# Editing a nanobody against an Actinomycetes response regulator

The starting design is a nanobody (VHH) that lays its CDR2 loop along a strand of the target, a two-component system response regulator from Actinomycetes. The target sequence may represent just one domain of that protein.

Target: MDDSRHEVRRAGRTVELSPTEYRLLNYLLSHQGHVLSRAQILEAVWQYDFGGDTVVVERFISNLRRKIDQGHAPLLHTVRGVGYTLREQAHK

Starting nanobody: QVQLVESGGGLAQAGGSLRLSCAASGRSVDDYAIAWFRQPPGKEREFVAAGSWSLGLEYYADSVKGRFTISRDNAKNTVYLQMNSLKPEDTAVYYCAASDRFSASRSEKYAYWGQGTQVTVSS

Predicted starting complex, target first:
Amino acid sequence: MDDSRHEVRRAGRTVELSPTEYRLLNYLLSHQGHVLSRAQILEAVWQYDFGGDTVVVERFISNLRRKIDQGHAPLLHTVRGVGYTLREQAHK
Amino acid sequence: QVQLVESGGGLAQAGGSLRLSCAASGRSVDDYAIAWFRQPPGKEREFVAAGSWSLGLEYYADSVKGRFTISRDNAKNTVYLQMNSLKPEDTAVYYCAASDRFSASRSEKYAYWGQGTQVTVSS
Repeated sequence: MDDSRHEVRRAGRTVELSPTEYRLLNYLLSHQGHVLSRAQILEAVWQYDFGGDTVVVERFISNLRRKIDQGHAPLLHTVRGVGYTLREQAHK
Repeated sequence: QVQLVESGGGLAQAGGSLRLSCAASGRSVDDYAIAWFRQPPGKEREFVAAGSWSLGLEYYADSVKGRFTISRDNAKNTVYLQMNSLKPEDTAVYYCAASDRFSASRSEKYAYWGQGTQVTVSS
């Protein structure tokens, strides 16, 4: 387990994230509101590991969505044909 | 263009509790991610907790998890740090900080800072 990982909570409940899921969440949060391509995410989260297929990004996005959005207003959004973004659902 | 003012620091005994306040003006705390950092005597500033109300996410440093809770009062535009089970190691100047984007523990990403409030925990 990565020593730098902090406790994460969604709506007051602790969320158990793998080290990679934690890094993915942090990357999405640091670019909140921006649509990030699968290639951008792969490079940033799996940095210098271009041997991986972008399909791994879809798997981890699915896992993260299940852990943080299930039962709540969604934060993690798919923009078909473009990528993923993390943002609040509310109109602003 | 948010201004932050911390209050609620002071002297506490080990095992005791304090609640710090971070009053914001100029903009709503809902527009920002709000974090607490602390600087122990003679040490570098370190992360304590962060929250984003619009996202419903909170992060806590391992050293404070289960003891400290970040919260807010929307009507007062104020963020709180409830500190329970205090230890002498919690002695520090506590700062609240705000960022346009949720930046968790990355202090360089926070553009707006309060002046700090001293917390001293005696054994």

Residues are numbered sequentially along each chain, not by an antibody scheme. All structures and binding changes here are computed predictions, not experimental observations.

The backbones of binder Gly56, Glu58 and Tyr60 hydrogen-bond to those of target Ala11, Arg9 and Glu7, respectively. Binder Leu55, Leu57 and Tyr59 cover a largely hydrophobic patch that includes target Val8, Tyr22, Leu29, Leu75 and Leu86. From CDR3, Arg101 and Phe102 reach a target helix at Ser30 and Leu29, while Ser105 meets target His6. Each round edits the running best, initially this design, and is compared with it.

## 1. What does p.Leu57Pro do in CDR2?

Predicted affinity decreases sharply. Binder Leu57 rests against target Arg10, Leu29 and Leu75, whereas the proline variant cannot be placed with confidence. Proline has less reach and restricts the backbone, so it plausibly spoils both the hydrophobic fit and the strand pairing on either side.

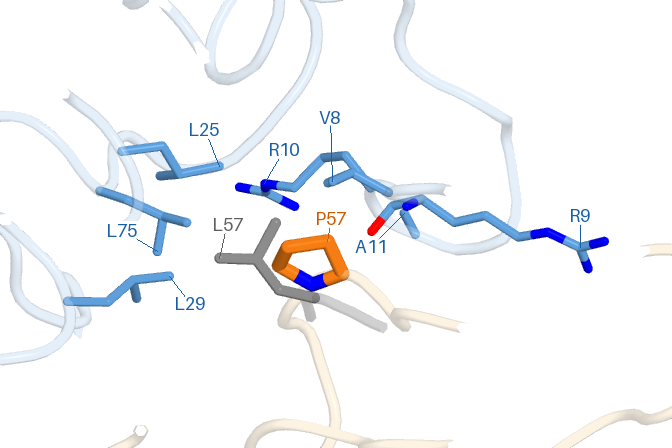
The p.Leu57Pro variant is laid onto the earlier pose near target Arg10, Leu29 and Leu75, with the old side chain gray, the new one orange and target residues blue. The close-ups each come from a single predicted structure, whose polar contacts are dashed; only those that persist from model to model count as bonds in the text.

## 2. How does p.Glu58Arg fare?

It brings a large decrease in predicted affinity. Binder Glu58 pairs with target Arg9 through its backbone, and no reliable pose emerges for the variant. A positive charge next to that arginine may be unfavorable.

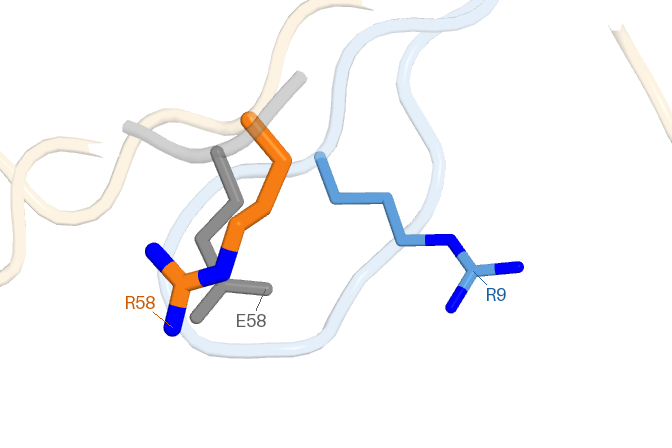
The p.Glu58Arg edit is shown beside target Arg9.

## 3. What comes of p.Asp100Leu/p.Ser107Gly in CDR3?

Predicted affinity is essentially unchanged. Neither binder position makes a lasting contact with the target before or after, which may be why the design tolerates losing a charge and a hydroxyl here. The starting design stays in place.

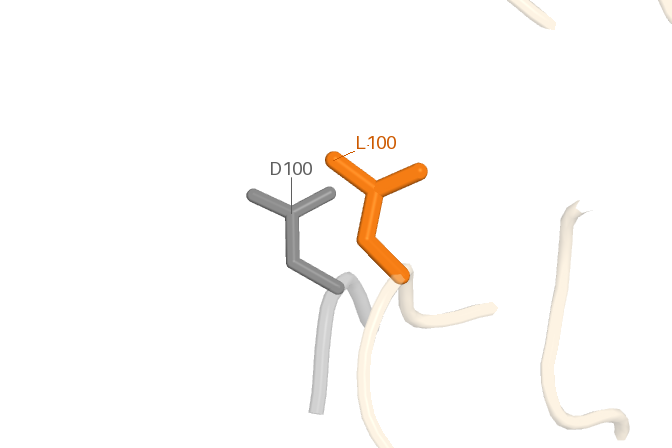
The p.Asp100Leu edit is shown, with no target residue close enough to draw.

## 4. What happens with p.Asp31Trp in CDR1?

There is a steep decrease in predicted affinity. Binder Asp31 has no steady contact with the target, yet a bulky tryptophan in its place leaves the binding pose uncertain. The contacts do not explain this result.

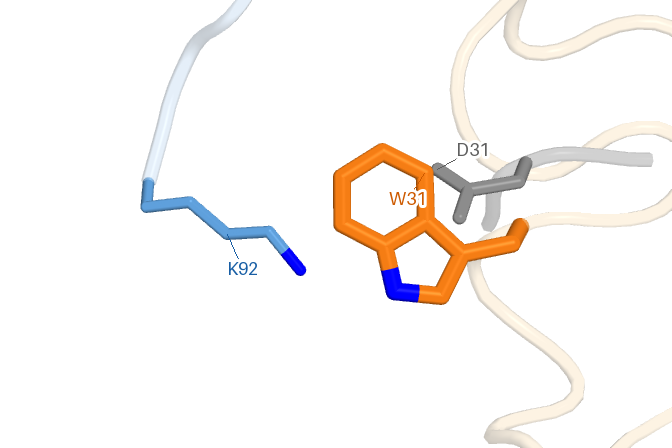
The p.Asp31Trp edit is shown with target Lys92.

## 5. Where does p.Phe102Val lead?

Predicted affinity decreases greatly. Binder Phe102, in CDR3, lies against target Leu29, and the valine variant finds no convincing placement. Valine is also hydrophobic, but may be too short to cover this part of the helix as the ring does.

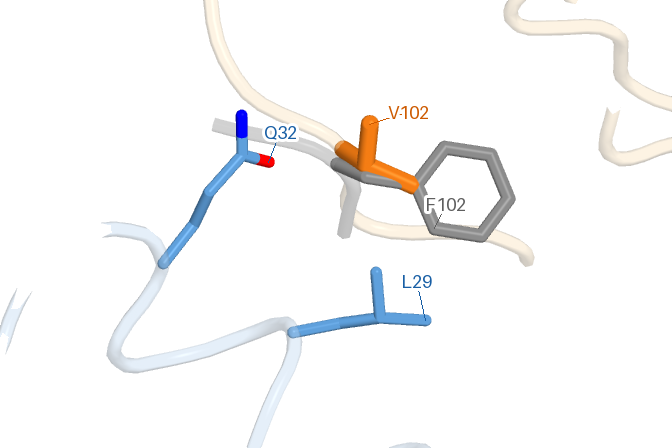
The p.Phe102Val edit is shown near target Leu29 and Gln32.

## 6. What is the effect of p.Glu58Ile?

The decrease in predicted affinity is large. The glutamate's backbone bond to target Arg9 gives way to a complex that cannot be modelled reliably. Isoleucine generally suits strands, so the trouble may be its branched, nonpolar side chain in a polar setting.

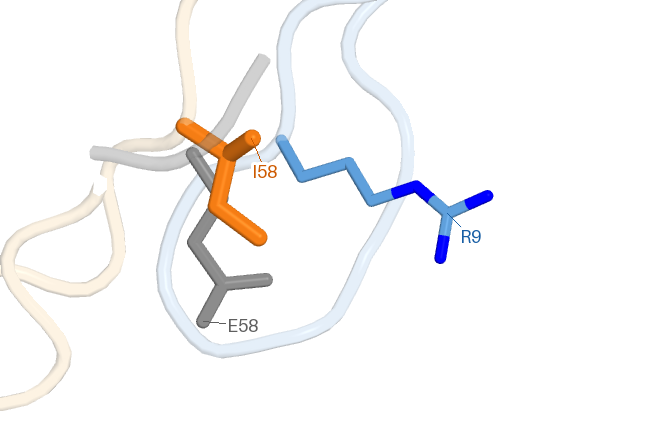
The p.Glu58Ile edit is shown beside target Arg9.

## 7. What is the effect of p.Glu58Gln?

Predicted affinity increases, and this variant becomes the running best. Binder Gln58 keeps the backbone pairing with target Arg9 and adds a hydrogen bond to the backbone of target Gly12. Elsewhere, binder Arg101 gains a bond to the backbone of target Gln32, while binder Ser54 eases away from target Glu88.

Glutamine retains glutamate's shape but can donate hydrogen bonds. That may suit this spot better than either arginine's longer, charged side chain or isoleucine's nonpolar one.

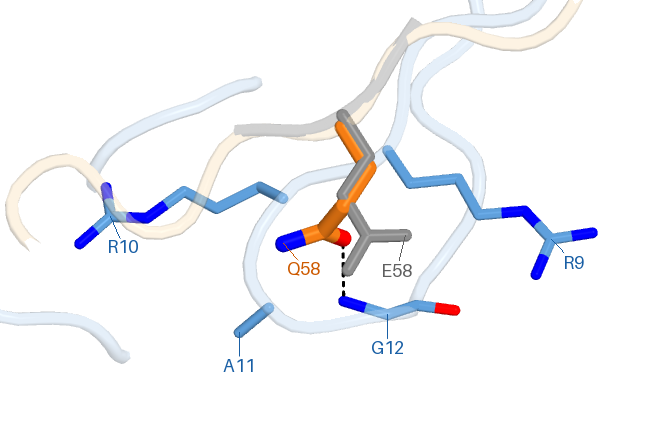
The p.Glu58Gln edit is shown with target Arg9, Arg10, Ala11 and Gly12.

## 8. How does the design respond to p.Tyr59Phe?

Its predicted affinity decreases. Binder Tyr59, in CDR2, sits against target His6, Val8, Tyr22 and Leu29 and hydrogen-bonds to Asn26. Phenylalanine keeps Val8, Tyr22 and Leu29 but loses His6 and the Asn26 bond. Binder Leu55 also parts from target Leu86, and binder Arg101 from target Gln32. Since only a hydroxyl is removed, that group probably helps seat the ring.

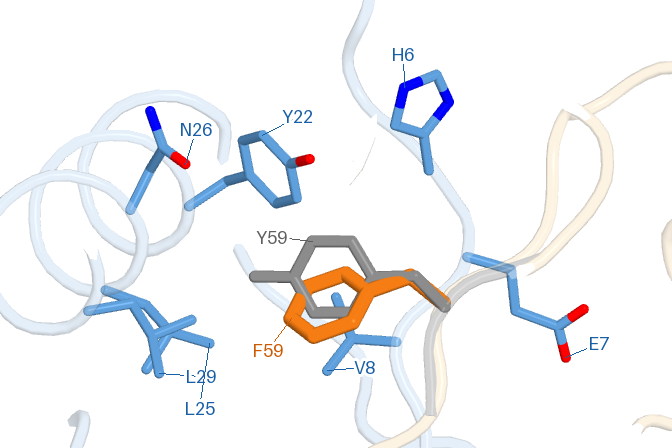
The p.Tyr59Phe edit is shown among target His6, Val8, Tyr22, Asn26 and Leu29.

## 9. What does p.Ser54Tyr bring to CDR2?

A decrease in predicted affinity follows. Binder Ser54 only grazes target Glu88, and tyrosine merely brushes Glu88 and Gln32. The ring seems to add bulk without finding a partner, though such faint contacts explain little.

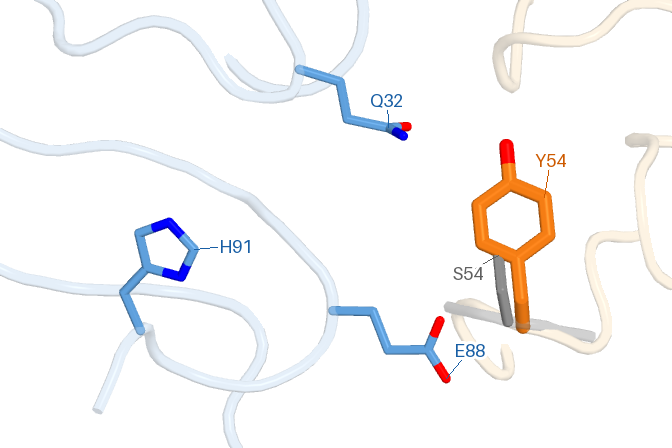
The p.Ser54Tyr edit is shown near target Gln32, Glu88 and His91.

## 10. How does p.Tyr59Thr turn out?

Predicted affinity decreases steeply. Tyrosine spans the target surface from His6 and Val8 to Tyr22, Asn26 and Leu29, while threonine yields no dependable pose. It still has a hydroxyl, but probably can neither fill that space nor reach Asn26.

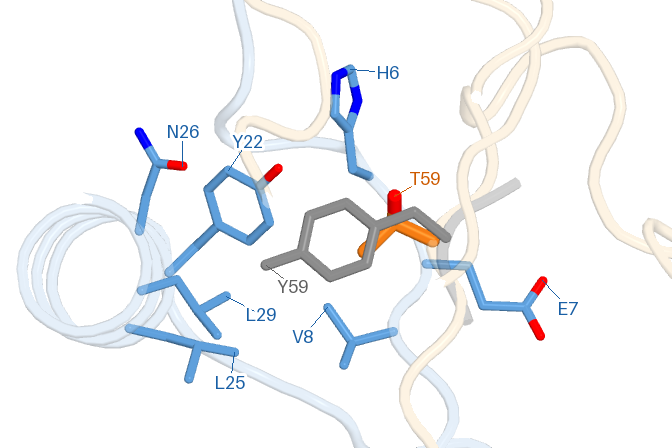
The p.Tyr59Thr edit is shown among target Val8, Tyr22, Asn26 and Leu29.

## 11. What comes of p.Ser54Arg/p.Ser105Asp?

The pair increases predicted affinity, and both edits join Gln58 in the running best. Where serine scarcely reaches target Glu88, binder Arg54 lies against it and forms a salt bridge. In CDR3, Asp105 touches and hydrogen-bonds to target His6, as serine does.

The salt bridge is the more visible change, but a carboxylate may also be a better partner for histidine. Because the edits arrive together, neither can take the credit alone.

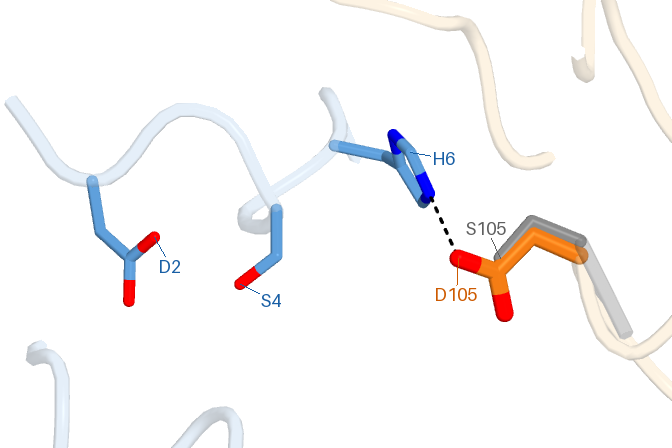
The p.Ser105Asp edit is shown with target Asp2, Ser4 and His6.

## 12. What does p.Ser99Gly do in CDR3?

Predicted affinity stays about level. Neither serine nor glycine at this binder position engages the target consistently, so the lost side chain appears to matter little. The running best keeps Ser99.

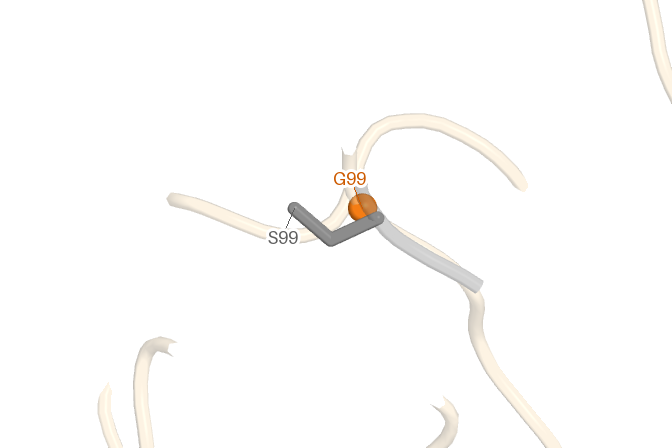
The p.Ser99Gly edit is shown, with no target residue near enough to appear.

## 13. Where does p.Arg54Thr/p.Phe102Trp lead?

Predicted affinity decreases by a wide margin. Binder Thr54 trades the salt bridge with target Glu88 for a hydrogen bond to Gln32. Binder Trp102 keeps target Leu29, adds Ser30 and hydrogen-bonds to Asn26.

The rest of CDR2 rearranges too. Binder Leu55 gains contact with target Arg87 but loses a backbone bond to Arg10. Binder Gln58 lets go of target Gly12, and binder Tyr59 moves against target Asn26 and away from His6. The new contacts apparently fail to repay the losses, though the blame cannot be divided between the edits.

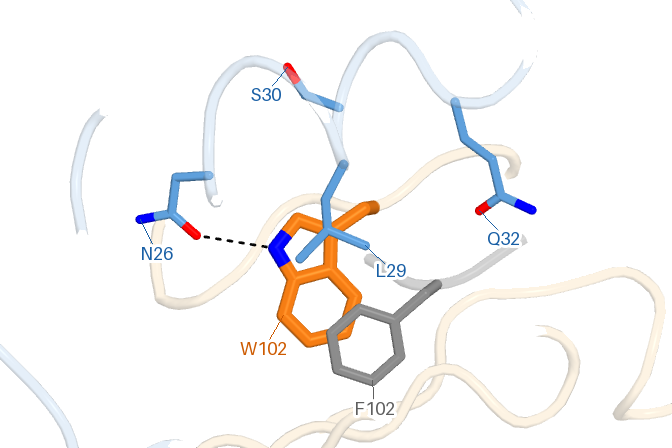
The p.Phe102Trp edit is shown with target Asn26, Leu29, Ser30 and Gln32.

## 14. How does p.Arg106Lys fare in CDR3?

There is no appreciable change in predicted affinity. Binder Arg106 lightly touches target Ser30, and lysine keeps the positive charge without any persistent contact. That touch seems to contribute little, and the running best retains arginine.

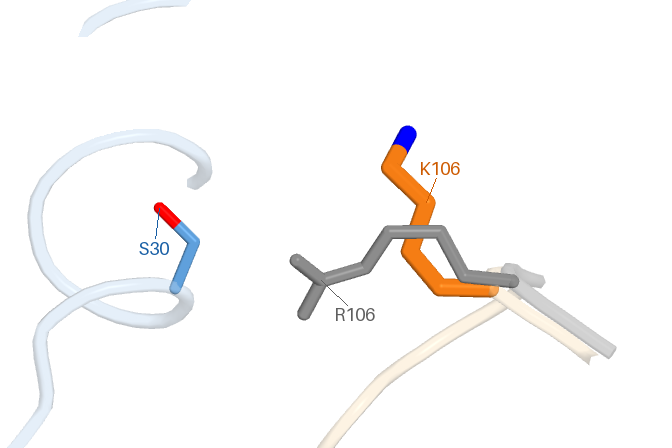
The p.Arg106Lys edit is shown near target Ser30.

## 15. What happens with p.Tyr59Asn?

A large decrease in predicted affinity results. In the running best, Tyr59 contacts target His6, Val8, Tyr22, Leu25 and Leu29 and bonds to Asn26. Asparagine keeps His6 and hydrogen-bonds to Tyr22 but gives up the rest, and binder Gln58 loses its bond to target Gly12. A small polar group seems a poor substitute for a ring over this hydrophobic surface.

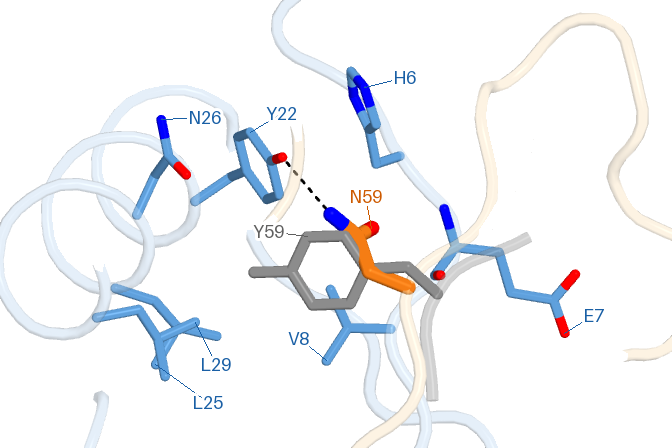
The p.Tyr59Asn edit is shown among target His6, Val8, Tyr22, Leu25, Asn26 and Leu29.

## 16. What does p.Asp105Ile change?

Predicted affinity decreases. Isoleucine still touches target His6 but cannot reproduce aspartate's hydrogen bond, and binder Tyr59 loses its own contact with that histidine. This suggests that His6 favors a polar partner, although it does not rank aspartate against the original serine.

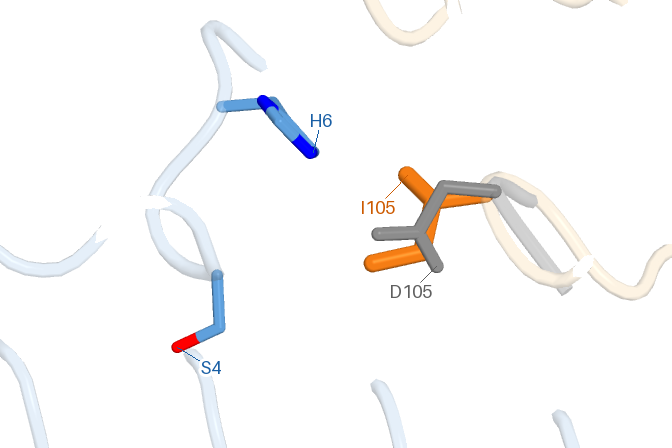
The p.Asp105Ile edit is shown with target Ser4 and His6.

## 17. How does p.Gly56Glu turn out in CDR2?

Predicted affinity increases, so Glu56 is carried into the running best. Glycine offers only a backbone hydrogen bond to target Ala11. Glutamate preserves it, settles against target Arg10 and Ala11, and forms a salt bridge with Arg10. The gain probably comes from adding a complementary charge while leaving the backbone pairing intact.

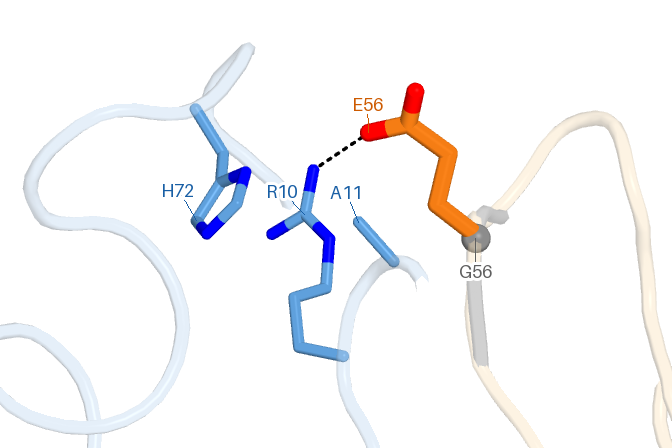
The p.Gly56Glu edit is shown with target Arg10, Ala11 and His72.

## 18. What is the effect of p.Leu57Asp/p.Asp105Tyr?

Together they decrease predicted affinity sharply. The running best has Leu57 against target Arg10, Leu29 and Leu75 and Asp105 bonded to target His6, whereas the variant has no trustworthy pose. A charge among leucines is likely costly, and tyrosine may crowd the histidine, but this round cannot separate the effects.

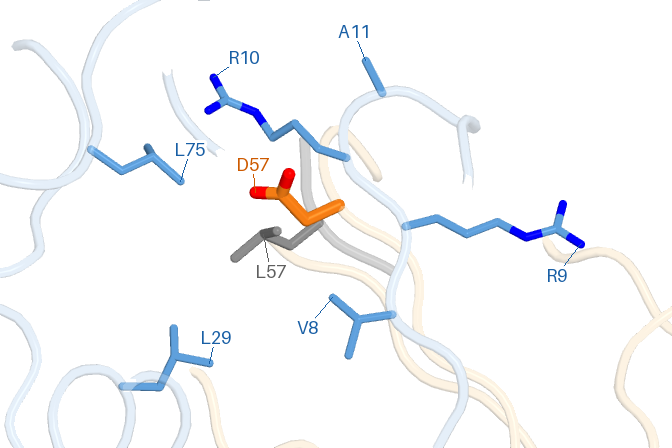
The p.Leu57Asp edit is shown with the variant laid onto the earlier pose, near target Arg10, Leu29 and Leu75.

## 19. How does the design respond to p.Tyr59Arg?

Its predicted affinity decreases greatly. Arginine touches target Val8 and Tyr22 and hydrogen-bonds to Tyr22 and Asn26, but lacks tyrosine's contacts with His6, Leu25 and Leu29. Binder Leu57 also loses target Leu29, while binder Leu55 and Asp62 pick up target Gln32 and Arg5, respectively. Reaching Asn26 appears insufficient without a ring to cover the hydrophobic patch.

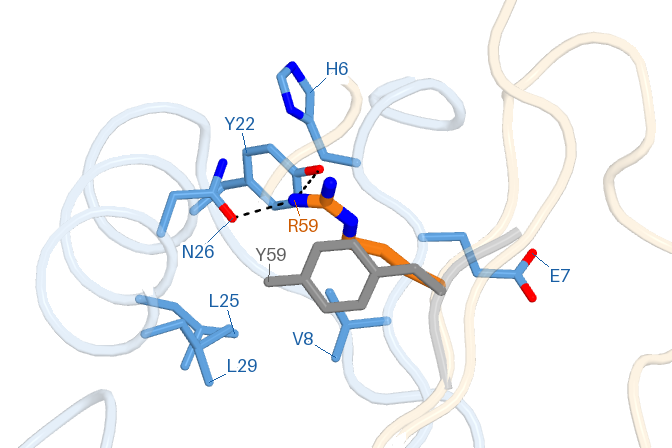
The p.Tyr59Arg edit is shown among target Val8, Tyr22, Leu25, Asn26 and Leu29.

## Which design is best overall?

It is the running best from round 17, carrying p.Ser54Arg/p.Gly56Glu/p.Glu58Gln/p.Ser105Asp. Its predicted affinity is far higher than that of the starting design, and its interface is modelled with confidence.

Final nanobody: QVQLVESGGGLAQAGGSLRLSCAASGRSVDDYAIAWFRQPPGKEREFVAAGSWRLELQYYADSVKGRFTISRDNAKNTVYLQMNSLKPEDTAVYYCAASDRFSADRSEKYAYWGQGTQVTVSS

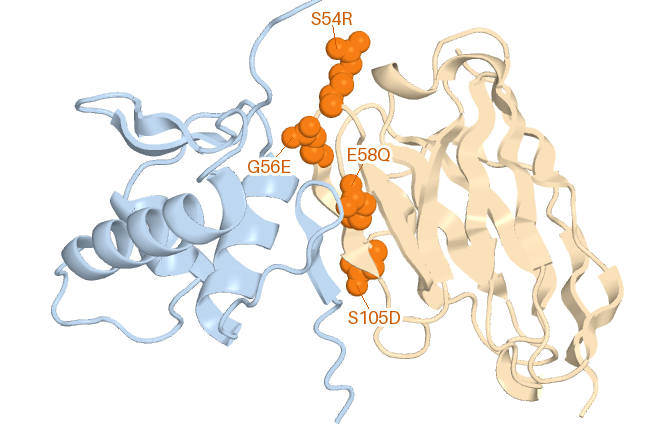
The whole final complex is shown with the target pale blue, the binder pale orange and the side chains that differ from the start as orange spheres.

## What does this target want from a binder?

The predictions favor a binder whose positions 56, 58 and 60 pair backbone to backbone with target Ala11, Arg9 and Glu7, with hydrophobic side chains covering the patch alongside. Binder Leu57 and Phe102 share target Leu29, while Leu55, never varied, lies over target Leu75 and Leu86. At binder position 59, tyrosine outperforms every alternative tried, apparently because it combines a ring with a hydroxyl that reaches target Asn26.

Around this core, the predictions favor closely matched polar groups: glutamate at binder position 56 for target Arg10, and neutral glutamine at 58 for the backbone of target Gly12. Arginine at 54 for target Glu88 and aspartate at 105 for target His6 are favored as a pair.

The predictions argue against proline at binder position 57, arginine or isoleucine at 58, valine at 102, tyrosine at 54, isoleucine at 105 and tryptophan at 31. Aspartate at 57, tyrosine at 105, threonine at 54 and tryptophan at 102 are suspect only as parts of paired edits. The edits tried at 99, 100, 106 and 107 make little difference. Overall, the favored approach is to preserve the backbone pairing and hydrophobic cover, then match charges and hydrogen bonds at their edges.